# Fitting a minibinder to a charged helical surface on a ribosome-associated protein

This site on a ribosome-associated protein from Desulfovibrionaceae poses a mixed chemical problem. Its helices present aromatic rings among arginines, lysines and acidic side chains, so a binder must cover nonpolar surface without stranding charges away from water. All structures and outcomes described here come from computation rather than measurement.

Target sequence: MNEYDENEYTERKSKSQLKREMLELQALGEALCALSTEIIKRLPIPEDIRAAALESKSVTKHEARRRHMQYMGRLVRESKQLDELREVMKRLEDKHSGESQQFKRIEKWRDRLVAGEMDLIEEILAEYPDADRQRLRQLARNAASEIKKNKPPKSSRELFRTLRKITQQ

Starting binder, 76 residues: DDDFDFLSFPAFFELYDEADEKLDQLEDDDDVTREQLKEIAAKVFDSDKGFSKFGFKDYDEFKKAKKEFIKFMFPN

A model of the two together, with the target as the first chain:
């Protein structure tokens, strides 16, 4: 039942397809505004789009921000460089998605180790043989003790940094 | 409790690295408490750099991201 009732005349777009394309272009404009100021300044993007993205950093009221995002969508839609802009944003999104997945994986490893799942260390070593087994065990034990005693999470943060360093190789 | 994927937020890693560095400078002080460190991390998130620099869609998104950031930095 999910058959596309595509027009066999592929030159015309359905009303639903046009709506999806407009939402995608507005989402692209919103994504540009979510980037840090430093990234926006360096991206190879049209100057009107750059200026509007930078201006968005000072637009904080809910309704004004909504109107600014609609304006961003218009600039993106009308850009002569839309295909280049899509590629730039796709590359940034792919890089960010990969970093986010690794961050979540490391967070789960840390939480499992702190909870006492010490067999996980052998799984980590199977993938990363150069990791320091004794250091990971010590950090996990110390982190669990910190939580139990409501101490600063010094070892927990060091465990996270250690795991992050291991996986960056 | 993953109803808000604040890790999809592009500036999170910059904010995390800034907070991590600041906490690392302070954790060796025997007089610094866990709650004081939480407040320091919250201030990094609340700085003028947080909302205006990182492009949150609205204040609700900002509040959710801050809550998840503190949970991430201070697990349990």
């Amino acid at each position: 039942m999910n058959e596309y009732d595509e027009n066999e005349y592929t030159e015309r777009k359905s009303k639903s397809q046009l709506k999806r394309e407009m939402l995608e272009l507005q989402a692209l404009g919103e994504a540009l505004c979510a980037l840090s100021t430093e990234i926006i300044k360096r991206l190879p993007i049209p100057e009107d789009i750059r200026a509007a993205a930078l201006e968005s950093k000072s637009v904080t009221k809910h309704e004004a921000r909504r109107r600014h995002m609609q304006y961003m969508g218009r600039l993106v839609r009308e850009s002569k460089q839309l295909d280049e802009l899509r590629e730039v944003m796709k590359r940034l999104e792919d890089k960010h998605s990969g970093e986010s997945q690794q961050f979540k994986r490391i967070e789960k490893w840390r939480d499992r180790l702190v909870a006492g799942e010490m067999d996980l260390i052998e799984e980590i070593l199977a993938e990363y043989p150069d990791a320091d087994r004794q250091r990971l065990r010590q950090l996990a034990r110390n982190a669990a003790s910190e939580i139990k005693k409501n101490k600063p999470p010094k070892s927990s943060r060091e465990l996270f940094r250690t795991l992050r360093k291991i996986t960056q190789q | 409790d993953d109803d808000f994927d604040f890790l999809s937020f592009p500036a999170f890693f910059e904010l995390y690295d800034e907070a991590d560095e600041k906490l690392d400078q302070l954790e060796d002080d025997d007089d610094v408490t866990r709650e004081q460190l939480k407040e320091i991390a919250a201030k990094v998130f609340d700085s003028d750099k947080g909302f205006s620099k990182f492009g949150f869609k609205d204040y609700d998104e900002f509040k959710k991201a801050k809550k998840e950031f503190i949970k991430f930095m201070f697990p349990n």

Each trial makes replacements in the best binder so far, called the parent, and is ranked against it.

## The first helix and its flanking loops

Trial 1 puts serine in place of Asp20 and isoleucine in place of Lys53, and ranks about level with the parent, which is kept. In the first helix, Asp20 forms salt bridges with target Arg157 and Arg161, which serine only brushes. Position 53 also loses a backbone hydrogen bond to target Lys57. These contacts appear dispensable, although new ones elsewhere may compensate.

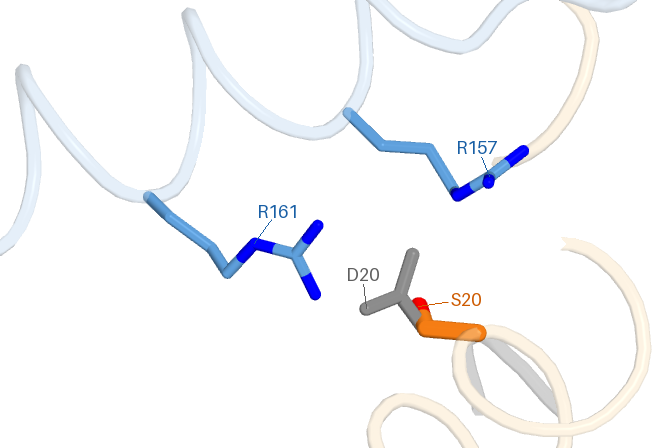
Serine in place of Asp20 near target Arg157 and Arg161, with the old binder superposed on the new pose; old side chains are gray, new ones orange and target residues blue. The close-ups each come from a single predicted structure, whose polar contacts are dashed; the description keeps to bonds found in a majority of the models.

Trial 2, with proline in place of Tyr16 and leucine in place of Phe54, ranks far lower. Tyr16 rests against target Phe103 and Phe160, whereas Phe54 is peripheral. The variant cannot be placed reliably, plausibly because proline both removes the aromatic ring and disrupts the helix.

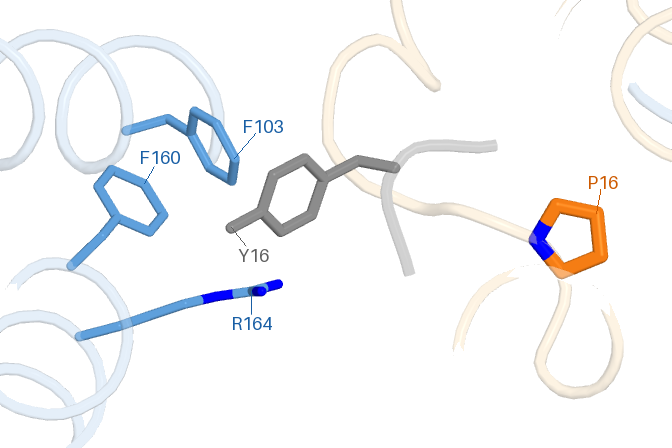
Proline in place of Tyr16, overlaid on the parent's pose with target Phe103, Phe160 and Arg164.

Alanine in place of Ser8 and glycine in place of Phe12 rank higher in trial 3, and both are carried forward. Loop position 8 keeps its backbone hydrogen bond to target His96, while position 12 gives up its packing against target Phe103. Binder Pro10 now reaches His96, so removing bulk may let the helix settle differently.

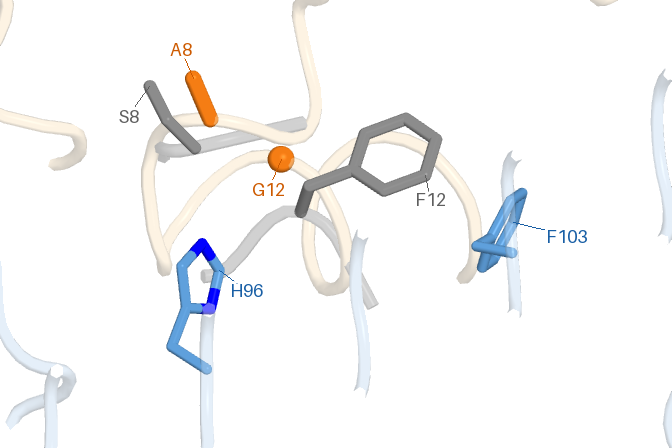
Alanine in place of Ser8 and glycine in place of Phe12, with target His96 and Phe103.

## The second helix

Trial 4 has methionine in place of Arg34 and tyrosine in place of Phe51, and ranks lower. Methionine still lies along the target loop at Asn150 and Lys151, but cannot reproduce arginine's hydrogen bond to the Lys151 backbone. That loss may matter, though position 51 also drops its faint contacts and binder Pro10 leaves target His96.

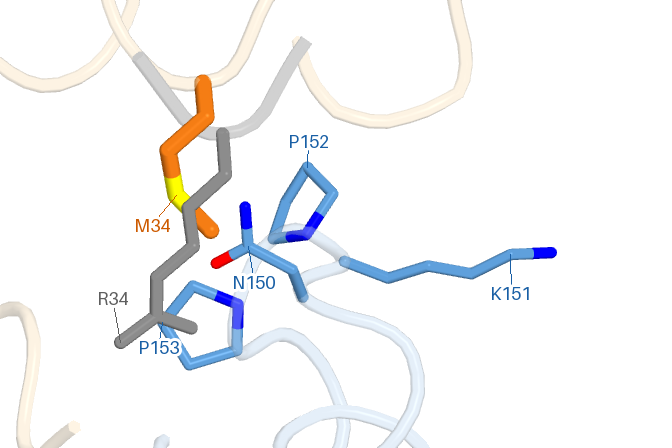
Methionine in place of Arg34 beside the target loop from Asn150 to Pro153.

## Along the first helix

Trial 5 combines phenylalanine in place of Tyr16, glutamine in place of Glu27 and arginine in place of Lys53, leaving the rank essentially unchanged and the parent standing. Phenylalanine preserves the packing on target Phe103 and Phe160, suggesting that the hydroxyl is unnecessary. Glutamine trades a salt bridge with target Arg157 for a hydrogen bond, and the new arginine only skims the target.

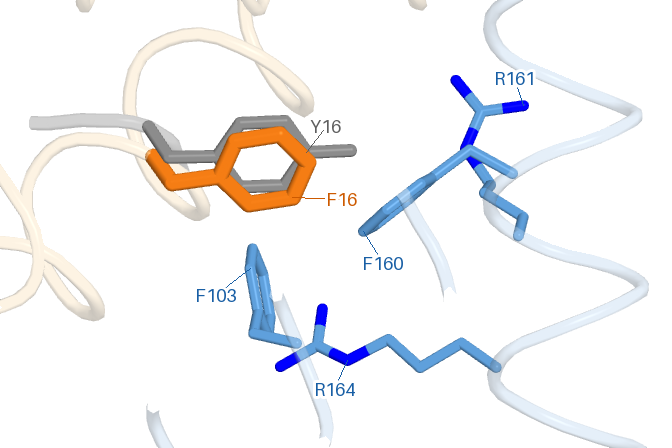
Phenylalanine in place of Tyr16, with target Phe103, Phe160, Arg161 and Arg164.

With glutamine in place of Tyr16 and glutamate in place of Leu23, trial 6 ranks far lower. No dependable pose emerges. Glutamine offers the target's phenylalanines a polar amide instead of a ring, a likely mismatch, but the loss of leucine, which lies against target Arg157 in the starting design, may contribute.

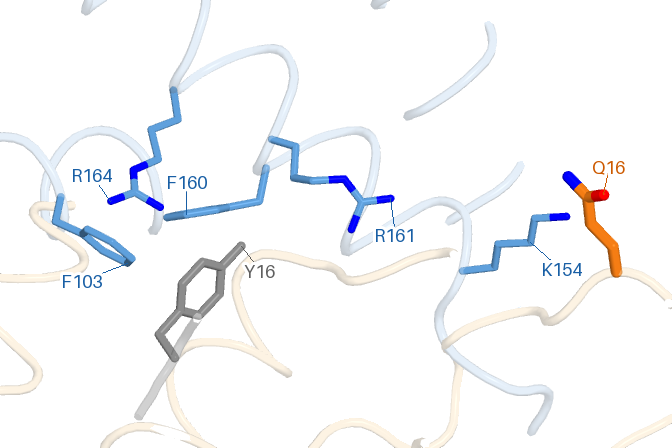
Glutamine in place of Tyr16, overlaid on the parent's pose with target Phe103, Phe160 and nearby basic residues.

Trial 7 uses tyrosine in place of Ala8 and glycine in place of Pro10; it ranks about the same and is not adopted. Position 8 loses its hydrogen bond to target His96, and glycine gives up proline's packing on target Leu35 and His96. New contacts from binder Phe13 to target Phe160 and Arg164 may offset this.

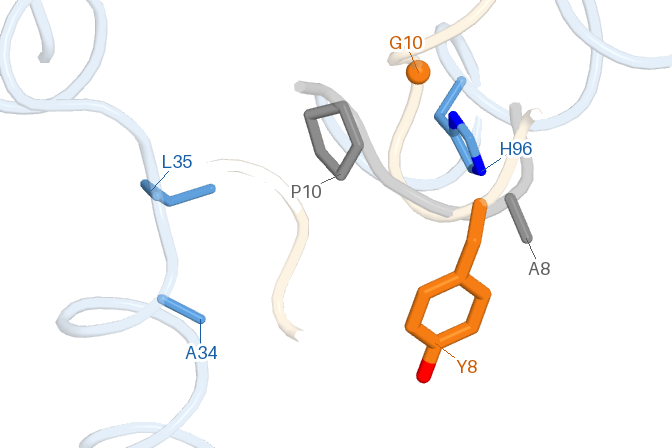
Glycine in place of Pro10 and tyrosine in place of Ala8, near target Ala34, Leu35 and His96.

Phenylalanine in place of Asp20 and aspartate in place of Glu27 rank far lower in trial 8. Both original acids pair with target Arg157, and the variant's placement is uncertain. Since serine is tolerated at position 20, bulk is a likelier problem there than lost charge. The shorter acid at position 27 may also fall short of its partner.

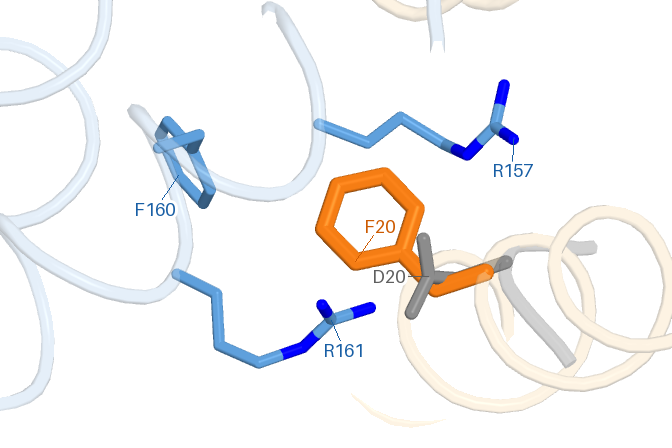
Phenylalanine in place of Asp20, with target Arg157, Phe160 and Arg161.

## The start of the first helix

Trial 9 introduces aspartate in place of Glu14 and valine in place of Thr33, and ranks far lower. The original residues only graze target Ser36 and Pro152, respectively, so contacts do not explain why the pose becomes unreliable. Aspartate's weaker preference for helices is one possibility.

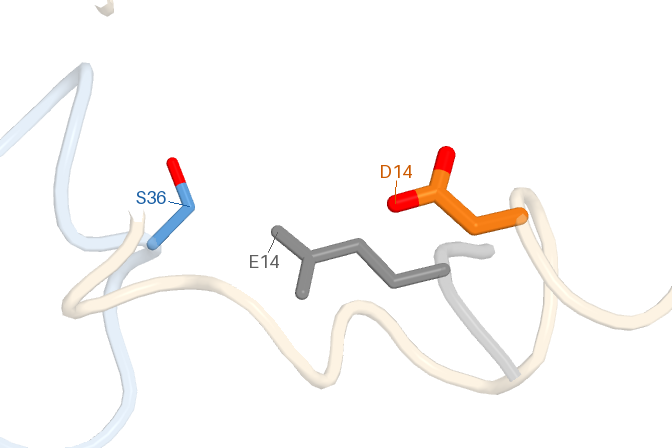
Aspartate in place of Glu14, overlaid on the parent's pose near target Ser36.

In trial 10, aspartate in place of Phe9 and tyrosine in place of Ala11 rank higher, giving a new parent. Both old residues have only marginal contact. Aspartate now accepts hydrogen bonds from target Ser36, including its backbone, and tyrosine lies against target Glu38. Binder Phe4 also settles onto target Phe103, Lys104 and Glu107, while binder Asp5 loses its salt bridge to Lys104. The broader coverage plausibly explains the gain, though neither replacement is tested alone.

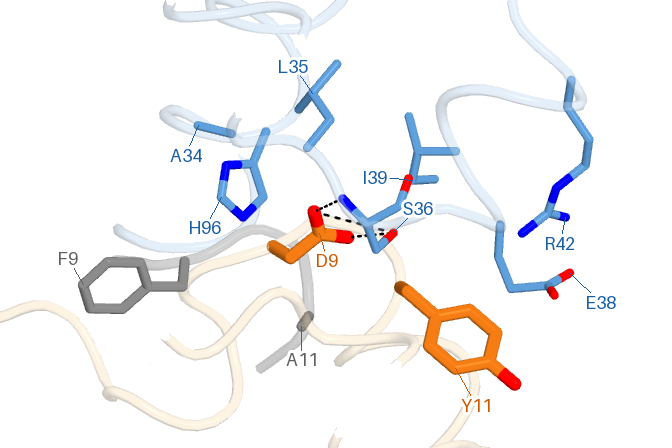
Aspartate in place of Phe9 and tyrosine in place of Ala11, with target residues including Ser36, Glu38, Ile39 and Arg42.

Trial 11, carrying serine in place of both Ala8 and Glu14, ranks far lower. In this parent, Glu14 forms a salt bridge with target Arg42, which a short, neutral serine cannot replace. Position 8 loses only a light touch on target His96, making the broken ion pair the likelier cause, although binder Phe4 also leaves target Phe103.

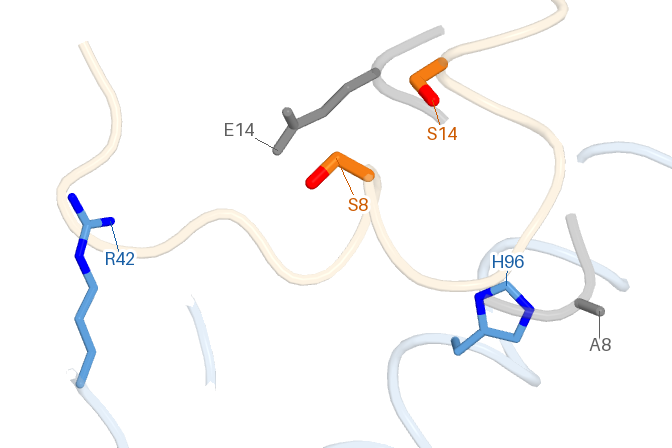
Serine in place of Glu14 and of Ala8, with target Arg42 and His96.

## The surface around target Phe103

Tyrosine in place of Asp3, histidine in place of Tyr16 and arginine in place of Asp17 together rank lower in trial 12. The smaller, more polar histidine leaves target Phe103 and scarcely reaches Phe160. Arginine removes a salt bridge with target Arg164 and puts a like charge nearby. Either could be responsible, while position 3 has little contact to lose.

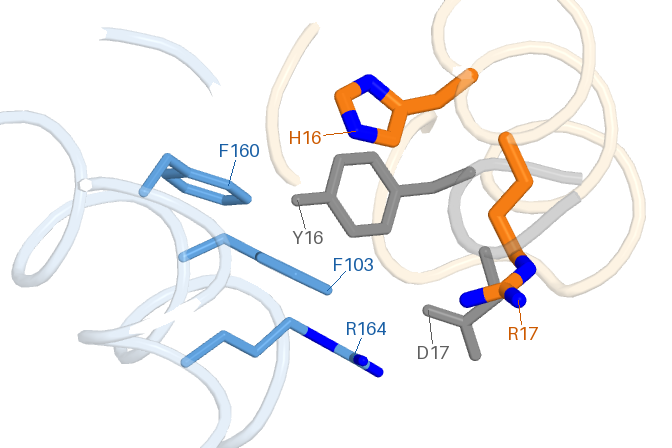
Histidine in place of Tyr16 and arginine in place of Asp17, with target Phe103, Phe160 and Arg164.

Trial 13 takes asparagine in place of Phe4, glutamine in place of Tyr16 and tyrosine in place of Phe72. It ranks far lower, without a trustworthy pose. All the original rings contact target Phe103, from the opening loop, first helix and third helix. Making them more polar together probably weakens this nonpolar cluster.

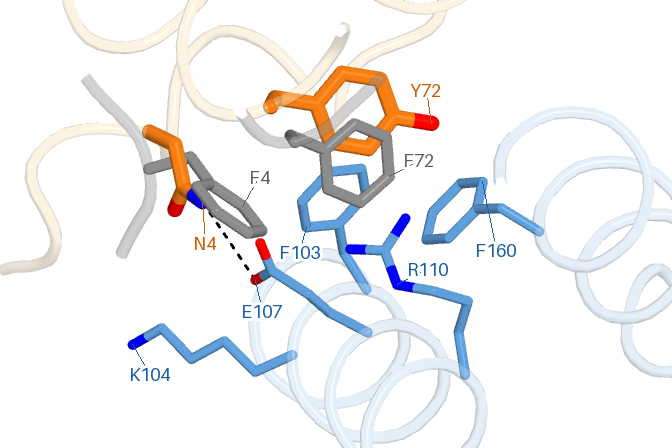
Tyrosine in place of Phe72 and asparagine in place of Phe4, with target Phe103, Lys104, Glu107, Arg110 and Phe160.

Trial 14 ranks lower with glycine in place of both Leu7 and Asp9, and lysine in place of Pro10. Leucine's contacts with target His96 and Phe103 disappear, as do aspartate's hydrogen bonds to target Ser36 and proline's packing among target Ile39, Leu92 and His96. The binder shifts and its Phe4 disengages, suggesting that this segment helps position it.

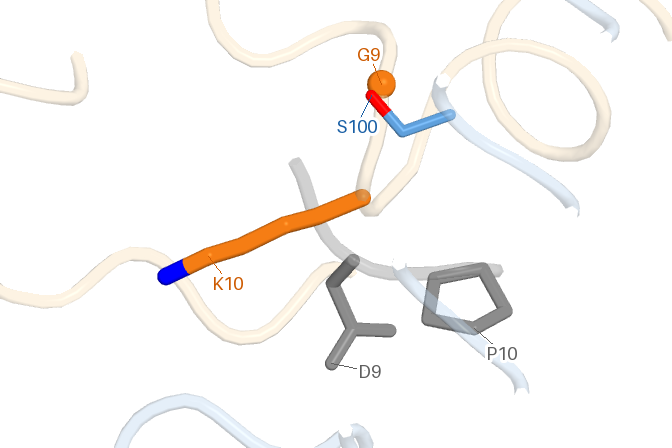
Lysine in place of Pro10 and glycine in place of Asp9 near target Ser100, with the old binder superposed on the new pose.

## The basic patch and the periphery

Trial 15 places tyrosine in place of Asp20 and tryptophan in place of Val32, and ranks far lower. Tyrosine lies against target Arg157 and Arg161 and hydrogen-bonds to target Glu158, but aspartate's salt bridges are gone. Tryptophan finds no lasting partner. The binder moves and its Phe4 loses its packing, again consistent with a poor fit for a large ring at position 20.

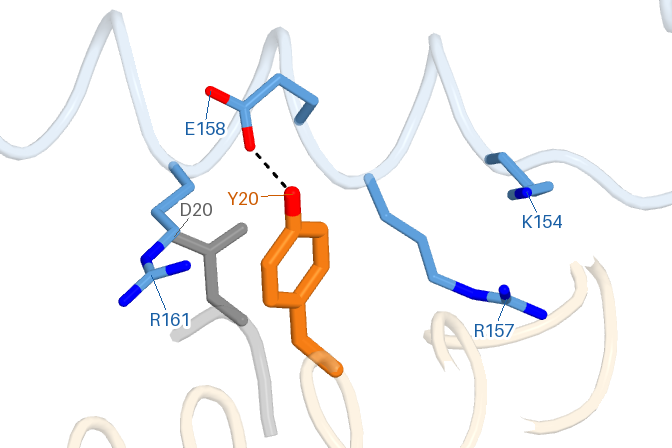
Tyrosine in place of Asp20, with target Lys154, Arg157, Glu158 and Arg161.

Aspartate in place of Ser47, phenylalanine in place of Lys49 and alanine in place of Phe54 rank higher in trial 16, and all are retained. Positions 47 and 49, in the second helix, make no persistent target contact before or after, and position 54 merely brushes target Ser36. Binder Met73 gains packing on target Arg157, but the contacts leave the improvement largely unexplained.

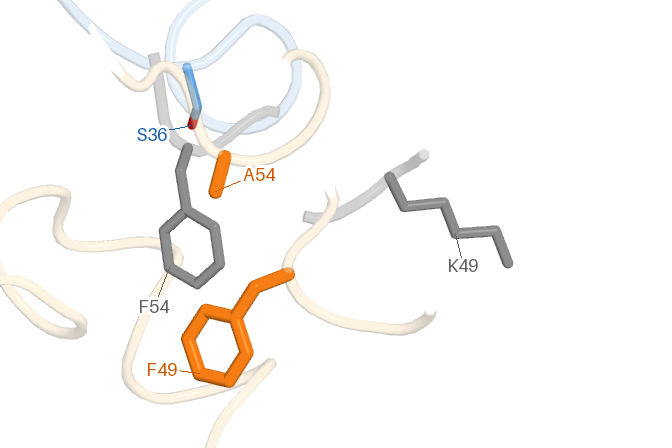
Alanine in place of Phe54 and phenylalanine in place of Lys49, with target Ser36.

Trial 17, with tyrosine in place of Phe4 and lysine in place of Glu14, ranks far lower. Tyrosine keeps phenylalanine's packing and adds a hydrogen bond to target Glu107. Lysine loses the salt bridge with target Arg42 and would repel that residue, making the charge reversal the more probable cause.

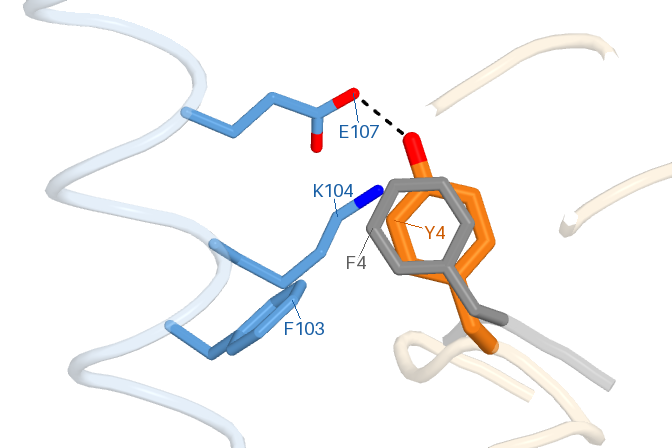
Tyrosine in place of Phe4, with target Phe103, Lys104 and Glu107.

## The complete interface

The best design is that of trial 16, which combines the replacements from trials 3, 10 and 16. It ranks far higher than the starting binder, and its interface is predicted with confidence.

Final binder: DDDFDFLADPYGFELYDEADEKLDQLEDDDDVTREQLKEIAAKVFDDDFGFSKAGFKDYDEFKKAKKEFIKFMFPN

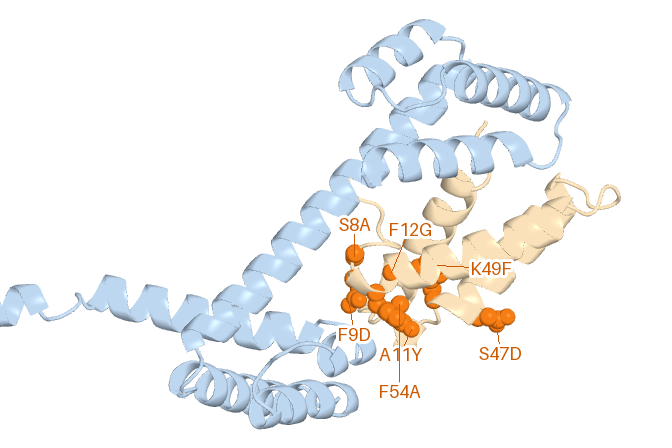
The final complex, with the target pale blue, the binder pale orange and side chains that differ from the start as orange spheres.

The predictions favor a nonpolar cluster around target Phe103, supplied by binder Phe4, Leu7, Phe13, Tyr16 and Phe72. Position 16 accepts tyrosine or phenylalanine, while every variant with proline, glutamine or histidine there ranks lower. Nearby, the favored arrangement has binder Asp9 hydrogen-bonding to target Ser36, Pro10 against target His96, and Tyr11 lying across target Glu38, Ile39 and Arg42.

Around this core, the predictions favor acids facing the target's arginines: Glu14 toward Arg42, Asp17 toward Arg164, and Asp20, Asp24 and Glu27 toward Arg157 and Arg161. Position 20 also tolerates serine and position 27 glutamine, whereas no substitute tried for Glu14 holds its rank. Binder Arg34 is preferably kept for its hydrogen bond to the target's Lys151 backbone.

Because replacements are always tested in groups, these individual preferences remain inferences. The features the predictions disfavor are large rings at position 20, positive charge at positions 14 and 17, and polar side chains in place of the rings that cover target Phe103.